Biochemist: The target is a histone deacetylase domain-containing protein from a Methanosarcinales archaeon.

Target sequence: MHTQEMGTLDVHSEWKDVKVLNPMAGNNKDYIKEIENYIHDIRYVDIVGVSAGFDSYKKDMGKKLTTFDFYLIGRLIKKFTKRMGHGRRFAILEGGYYLPDLGKNVLAFCQGFE

Starting binder: MSKENLDKILKAVAKEQKSEAYIIFVIDSRENAKELEDLLRENGYKAKVVDLDGEDKLSEEEIRKIIIEARKNGEIVIFVDEKN

Structural biologist: Every structure and change in binding we discuss is computed, not measured.

Biochemist: How does binding shift, if at all, when the binder carries I9F and L40Q?

Structural biologist: It is predicted to shift sharply downward. I9 in helix 1 originally grazes target I92, and L40 in helix 2 grazes target L107. The mutant has no reliable pose, so its contacts are unknown. Polar glutamine may suit that greasy patch poorly, but either edit could be responsible.

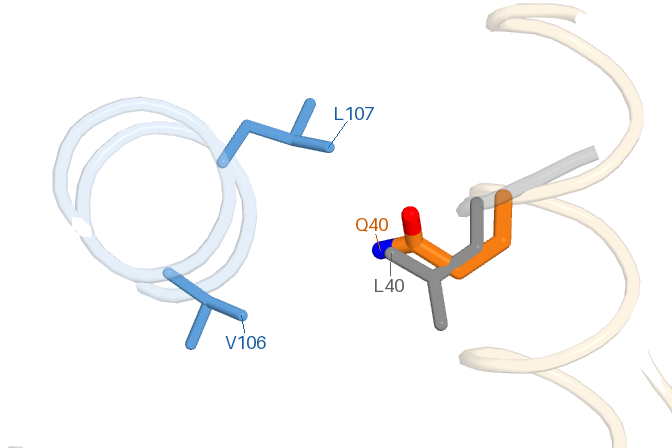
Binder L40Q near target V106 and L107, with the mutant laid onto the earlier pose, the old side chain gray, the new one orange and target residues blue. Here and below, any dashes link polar atoms that lie close in one sampled model; only those that persist from model to model count as bonds in the text.

Biochemist: Are I24V and L36Q likely to be harmful?

Structural biologist: No, they are predicted to be beneficial, and this mutant becomes the current lead. V24 in strand 1 keeps isoleucine's backbone hydrogen bonds to target A91 and L93. In helix 2, L36 only brushes target V106, whereas Q36 rests against target L102. Binder L10 also gains target V11. Helix 2 may sit better, though I cannot separate the edits.

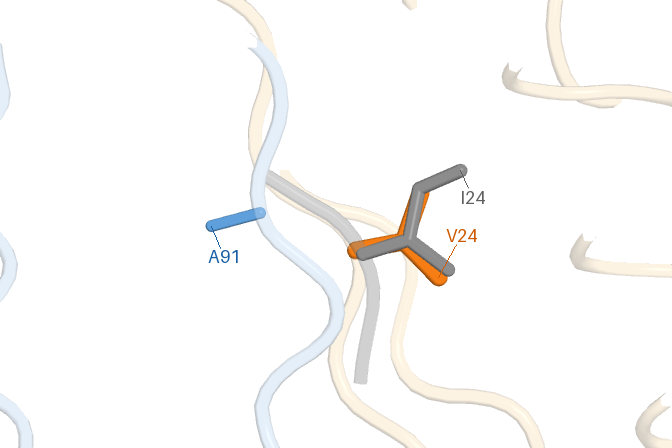
Binder I24V beside target A91.

Biochemist: Would a mutant with K15Y, L39N and N43M outcompete the current lead?

Structural biologist: No, it is expected to lose. In the binder's loop, Y15 gives up lysine's salt bridge to target E14. In helix 2, N39 keeps target G103 but loses leucine's contact with target L107, which M43 touches as asparagine does. Binder E20 also leaves target G87. Lost charge pairing and reduced hydrophobic packing could both contribute.

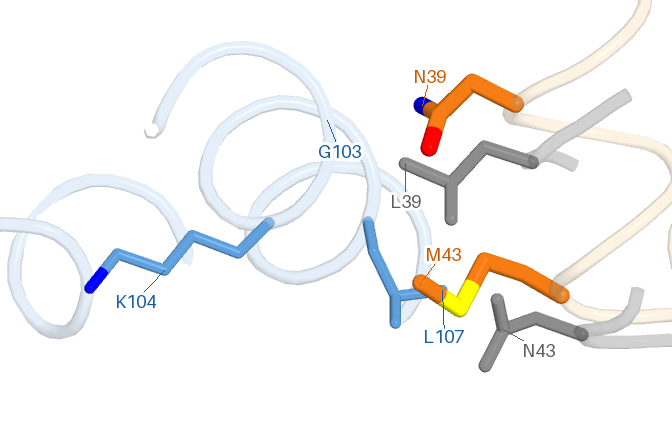
Binder L39N and N43M with target G103, K104 and L107.

Biochemist: Your verdict on E20D with V24T: a help, a hindrance, or neither?

Structural biologist: Neither, by prediction, so the current lead stays. Loop residue E20 forms a salt bridge with target K82, touches target G87 and hydrogen-bonds to the target R89 backbone. The shorter D20 trades the latter two for a salt bridge with R89. T24, shaped like valine, keeps the strand pairing and adds contact with target I92.

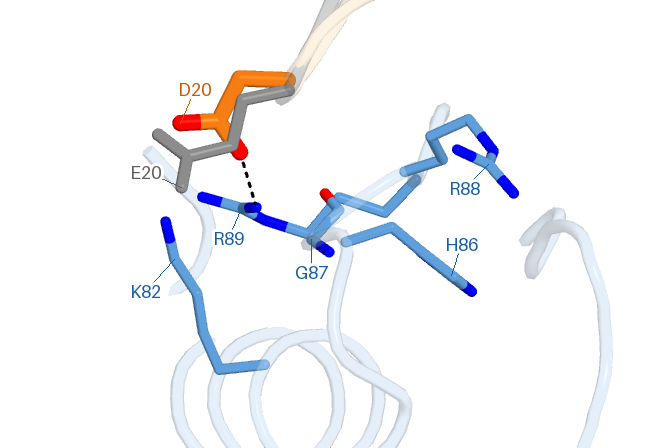
Binder E20D with target K82, H86, G87, R88 and R89.

Biochemist: What is the expected outcome of V24F and V26L?

Structural biologist: Probably diminished binding. Both strand residues keep their backbone hydrogen bonds, but F24 gains no contact for its bulk. L26 retains valine's packing against target I92 while losing target E94. The ring may be awkward to accommodate, though this pair cannot establish that.

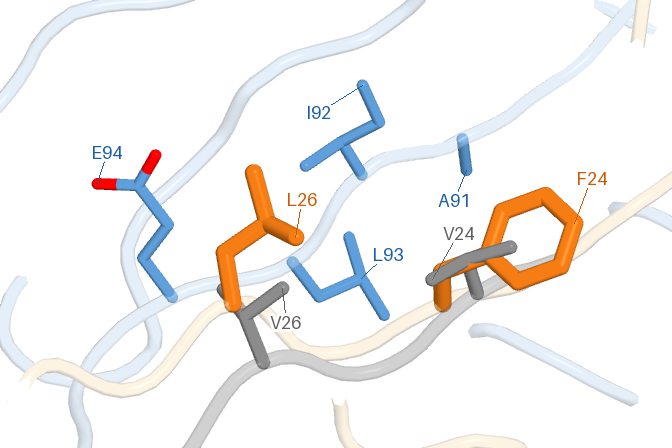
Binder V24F and V26L along target A91, I92, L93 and E94.

Biochemist: True or false: A14L with E20W would boost affinity.

Structural biologist: False; predicted affinity goes down. In the loop, A14 touches target W15, and leucine adds target F90. W20 only skims target G87 and R89, without glutamate's backbone hydrogen bond or its salt bridge to target K82. The extra hydrophobic bulk apparently brings no net benefit.

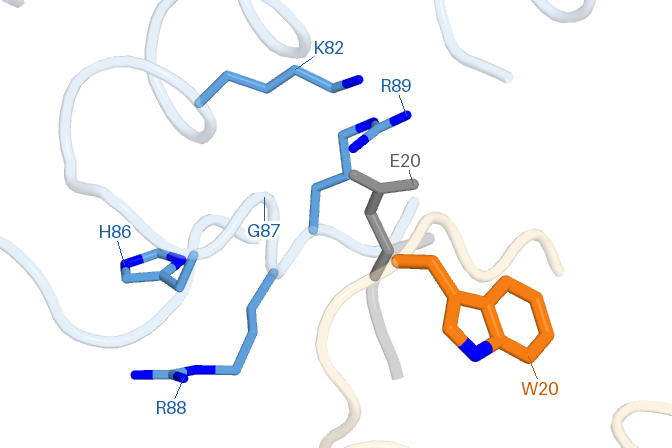
Binder E20W with target K82, H86, G87, R88 and R89.

Biochemist: Which way does binding move with I23L and V26R?

Structural biologist: Downward, in the prediction. L23 in strand 1 keeps target C110 and F113 but exchanges target L93 for F109. R26 keeps its backbone bond and its contact with target E94, without forming a salt bridge, and loses target I92. Binder Y45 also leaves target C110. I suspect the hydrophobic fit around the strand suffers.

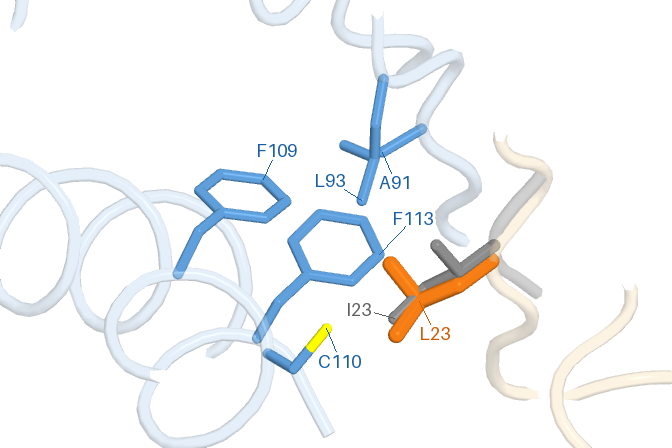
Binder I23L with target A91, L93, F109, C110 and F113.

Biochemist: Are Y22L, L40Y and N43Q likely to hurt?

Structural biologist: Yes, the predicted harm is large. L22 preserves tyrosine's backbone bonds to target R89 and A91. But Y40 grazes only target V106, where leucine also reaches L107, and Q43 leaves L107 to brush target G103. The pose shifts, and binder L10, E20 and Y45 each lose a contact. Larger side chains may dislodge helix 2.

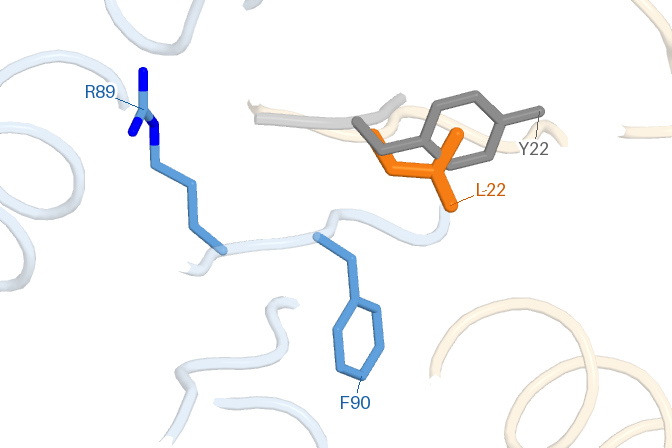
Binder Y22L beside target R89 and F90.

Biochemist: Would K15E with E20K outcompete the current lead?

Structural biologist: Plausibly not; they look evenly matched in the prediction, and the current lead stays. These charge reversals remove the salt bridges to target E14 and K82. E15 has no stable partner, and K20 only brushes target R89. The contacts don't explain the tie, but it suggests neither bridge is essential.

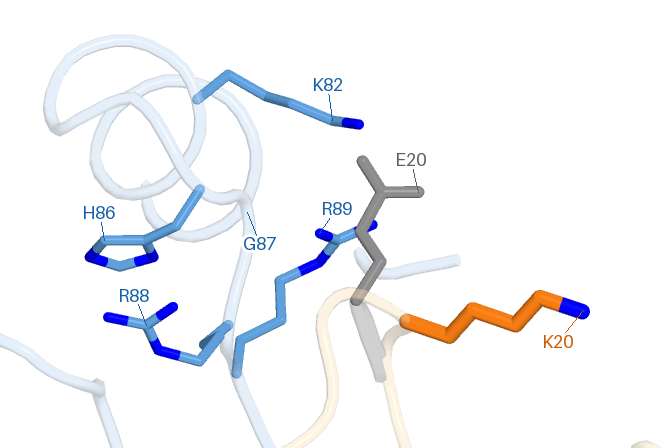
Binder E20K with target K82, H86, G87, R88 and R89.

Biochemist: Are E20Y, V26N and N32D a help, a hindrance, or neither?

Structural biologist: A severe predicted hindrance, with no trustworthy pose. In the current lead, E20 pairs with target K82, V26 lies against target I92 and E94, and N32 in helix 2 skims target G96, L99 and L102. Polar asparagine and charged aspartate may suit those largely nonpolar neighbors badly, but no single cause is identifiable.

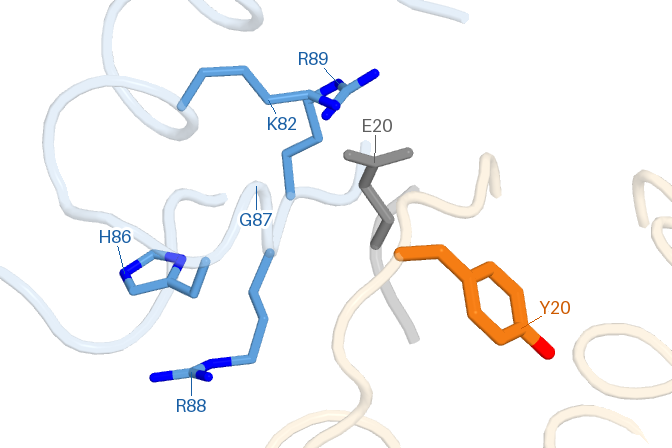
Binder E20Y with target K82, H86, G87, R88 and R89.

Biochemist: What do you expect from A14G and Y45F?

Structural biologist: Improved binding is predicted, making this the current lead. G14 only brushes target W15, which alanine rests against. In the loop after helix 2, F45 loses tyrosine's hydrogen bond to target E114, yet still lies against L107, C110 and E114 and adds target Q111. The ring seems to matter more than its hydroxyl, and glycine may ease the loop's shape. Either could supply the gain.

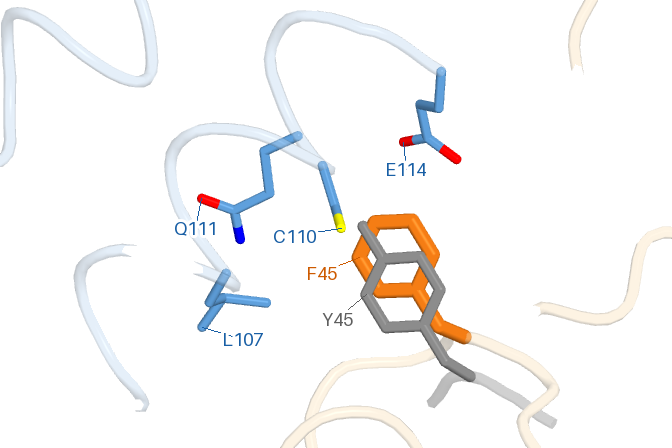
Binder Y45F with target L107, C110, Q111 and E114.

Biochemist: True or false: F25W with L40A would raise affinity.

Structural biologist: False; computed affinity falls steeply. W25 in strand 1 adds target L102 to phenylalanine's partners, L93 and V106, while A40 loses leucine's light contact with target L107 and C110. Binder L10 gains target F90, but binder L39, N43 and F45 all lose contacts along the target helix. A bigger ring and a smaller helix residue may together unseat helix 2.

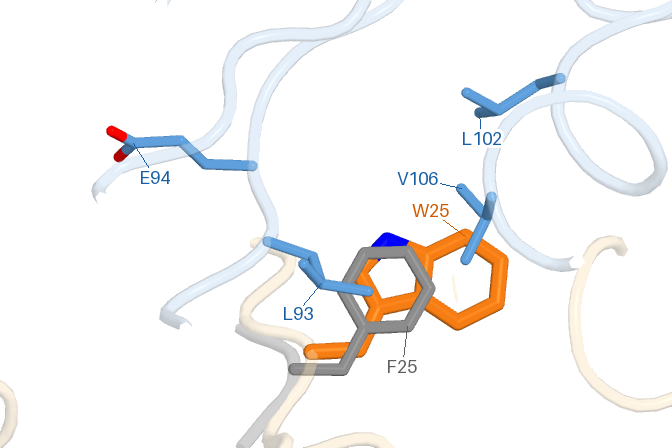
Binder F25W with target L93, E94, L102 and V106.

Biochemist: How does binding respond to D7E, V26L and N32S?

Structural biologist: It is predicted to weaken. Position 7 in helix 1 has no lasting target contact with either acid. L26 keeps the backbone bond and reaches target I92, which valine misses in the current lead. S32 brushes target L102 but no longer L99, and binder L10 loses target V11. These small changes don't clearly explain the decline.

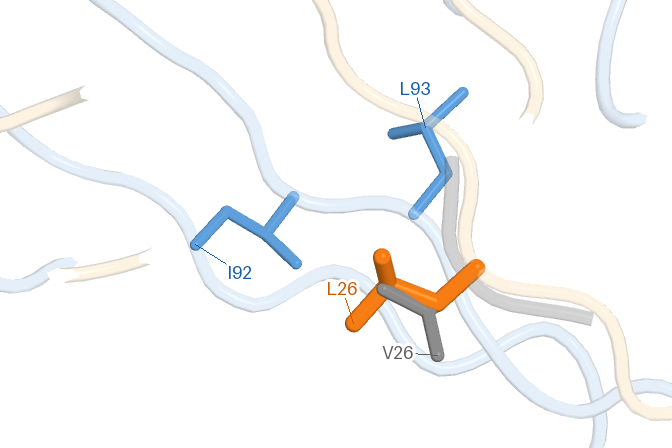
Binder V26L beside target I92 and L93.

Biochemist: Are E20Q and Q36L likely to be harmful?

Structural biologist: Yes, very harmful by prediction. Q20 loses the backbone bond and the salt bridge to target K82, merely skimming target H86 through R89. L36 moves from target L102 to V106, and binder L10 exchanges target L9 and V11 for H12. Since a mutant with K20 holds level, undoing the earlier edit at 36 is a reasonable suspect, though unproven.

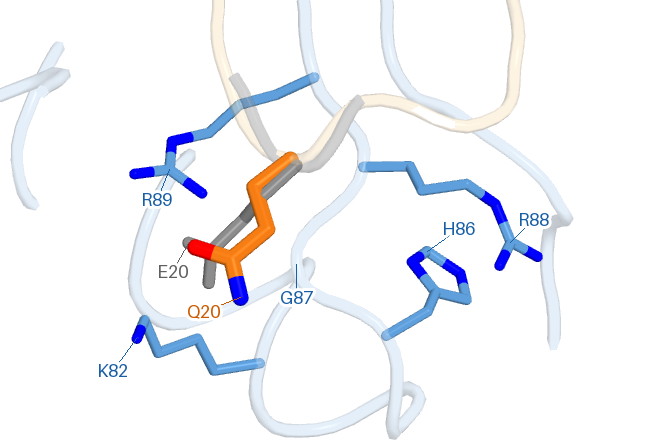
Binder E20Q with target K82, H86, G87, R88 and R89.

Biochemist: Would L6M with N43D outcompete the current lead?

Structural biologist: No, it is expected to lose heavily. M6 in helix 1 reaches target I92, where leucine has no stable contact, and binder I23 gains target E114. However, D43 leaves target L107 and only grazes G103, while binder L10 loses target L9 and V11. A charge beside that hydrophobic patch may be costly.

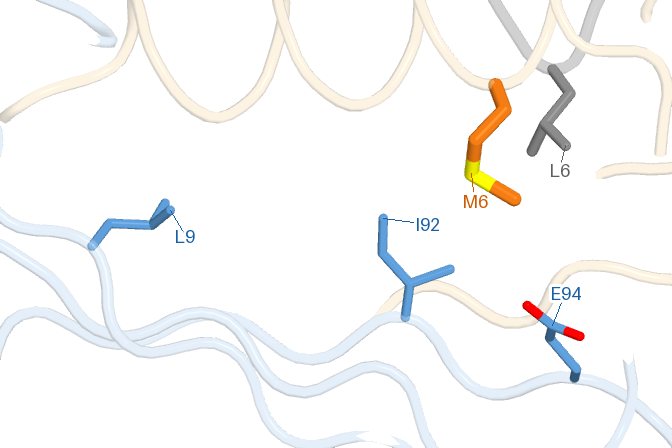
Binder L6M with target L9, I92 and E94.

Biochemist: And your verdict on Y22V with N32D?

Structural biologist: A major predicted hindrance. V22 retains tyrosine's backbone bonds and contact with target F90, but D32 loses asparagine's light touch on target L99 and L102. The pose shifts: binder A21 and V24 gain contacts, while binder L10, Q36 and F45 lose some. Both mutants containing D32 fare badly, so charge may be unwelcome there.

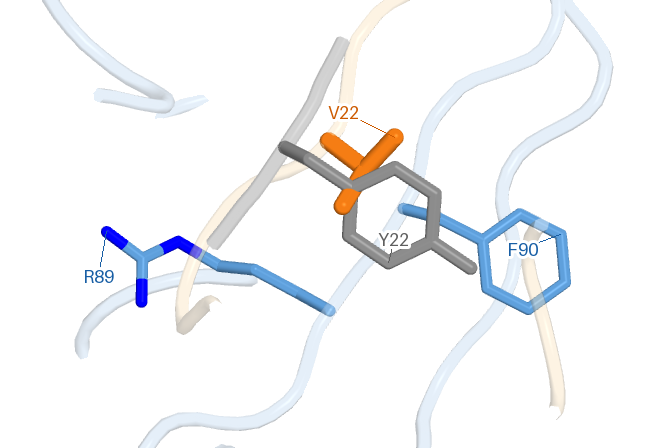
Binder Y22V beside target R89 and F90.

Biochemist: What is the expected outcome of K11R, Y22Q and V26L?

Structural biologist: Probably improved binding, so this becomes the current lead. R11 in helix 1 loses lysine's faint contact with target E14. Q22 keeps the strand bonds but leaves target F90, and L26 adds target I92. Binder Q17 gains a hydrogen bond to the target R89 backbone, and binder E20 a salt bridge with R89. Those may explain the gain; V26L also appears in two losing mutants, so its value is uncertain.

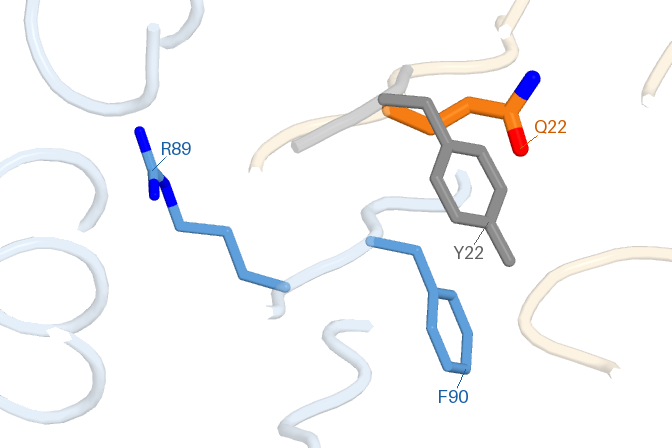
Binder Y22Q beside target R89 and F90.

Biochemist: True or false: D7E with K15F would boost affinity.

Structural biologist: False; predicted affinity drops sharply. Position 7 again makes no lasting target contact, and F15 loses the salt bridge to target E14 without finding another partner. The earlier tie with E15 argues against blaming the bridge alone. An exposed aromatic ring may be unfavorable, or D7E may contribute.

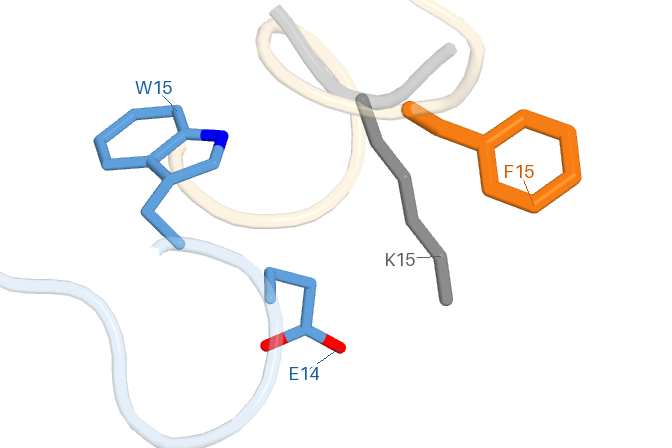
Binder K15F near target E14 and W15.

Biochemist: How does binding shift with G14L and E35K?

Structural biologist: Downward, by prediction. Glycine skims target W15, I47 and F90, whereas L14 presses against target V11, W15 and F90. Contact with target I92 passes from binder V13 to binder L10. Position 35 in helix 2 has no stable target partner with either charge. Both mutants with L14 lose despite added packing, perhaps because it displaces the loop.

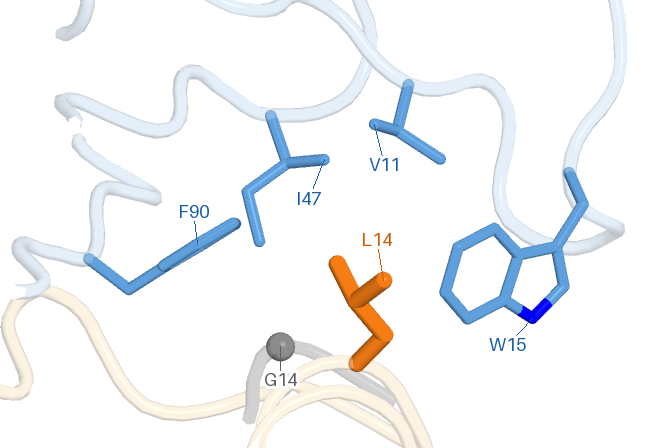
Binder G14L with target V11, W15, I47 and F90.

Biochemist: Which design is best overall?

Structural biologist: The current lead, carrying K11R, A14G, Y22Q, I24V, V26L, L36Q and Y45F. It is predicted to bind far better than the start, with a confidently modelled interface.

Final binder: MSKENLDKILRAVGKEQKSEAQIVFLIDSRENAKEQEDLLRENGFKAKVVDLDGEDKLSEEEIRKIIIEARKNGEIVIFVDEKN

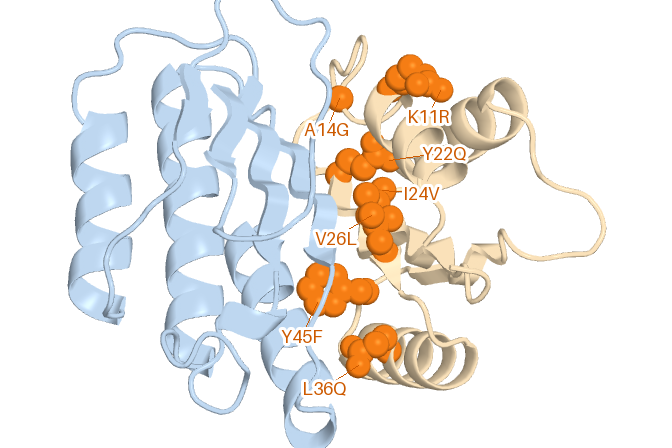
The final complex, with the target pale blue, the binder pale orange and side chains that differ from the start as orange spheres.

Biochemist: So what does this target want from a binder?

Structural biologist: The predictions favor a strand whose backbone pairs with target R89, A91 and L93 through binder positions 22, 24 and 26. Glutamine serves at 22, a compact side chain at 24, and a hydrophobic one at 26, beside target I92. Binder I23 and F25 supply hydrophobic packing against target L93, V106, C110 and F113.

Along the target helix, they favor Q36 against target L102, leucines at 39 and 40, neutral N43 against target L107, and a phenyl ring at 45. In the binder's loop, they favor V13 against target F90, glycine at 14 and Q17 bonded to target R89. Binder K15 and E20 form salt bridges, although these appear dispensable.

They disfavor aromatics at 15 and 20, leucine at 14, aspartate at 32 and 43, and each replacement tried at 40. Because every mutant combines edits, these preferences are inferences, and an extra contact alone does not ensure better predicted binding.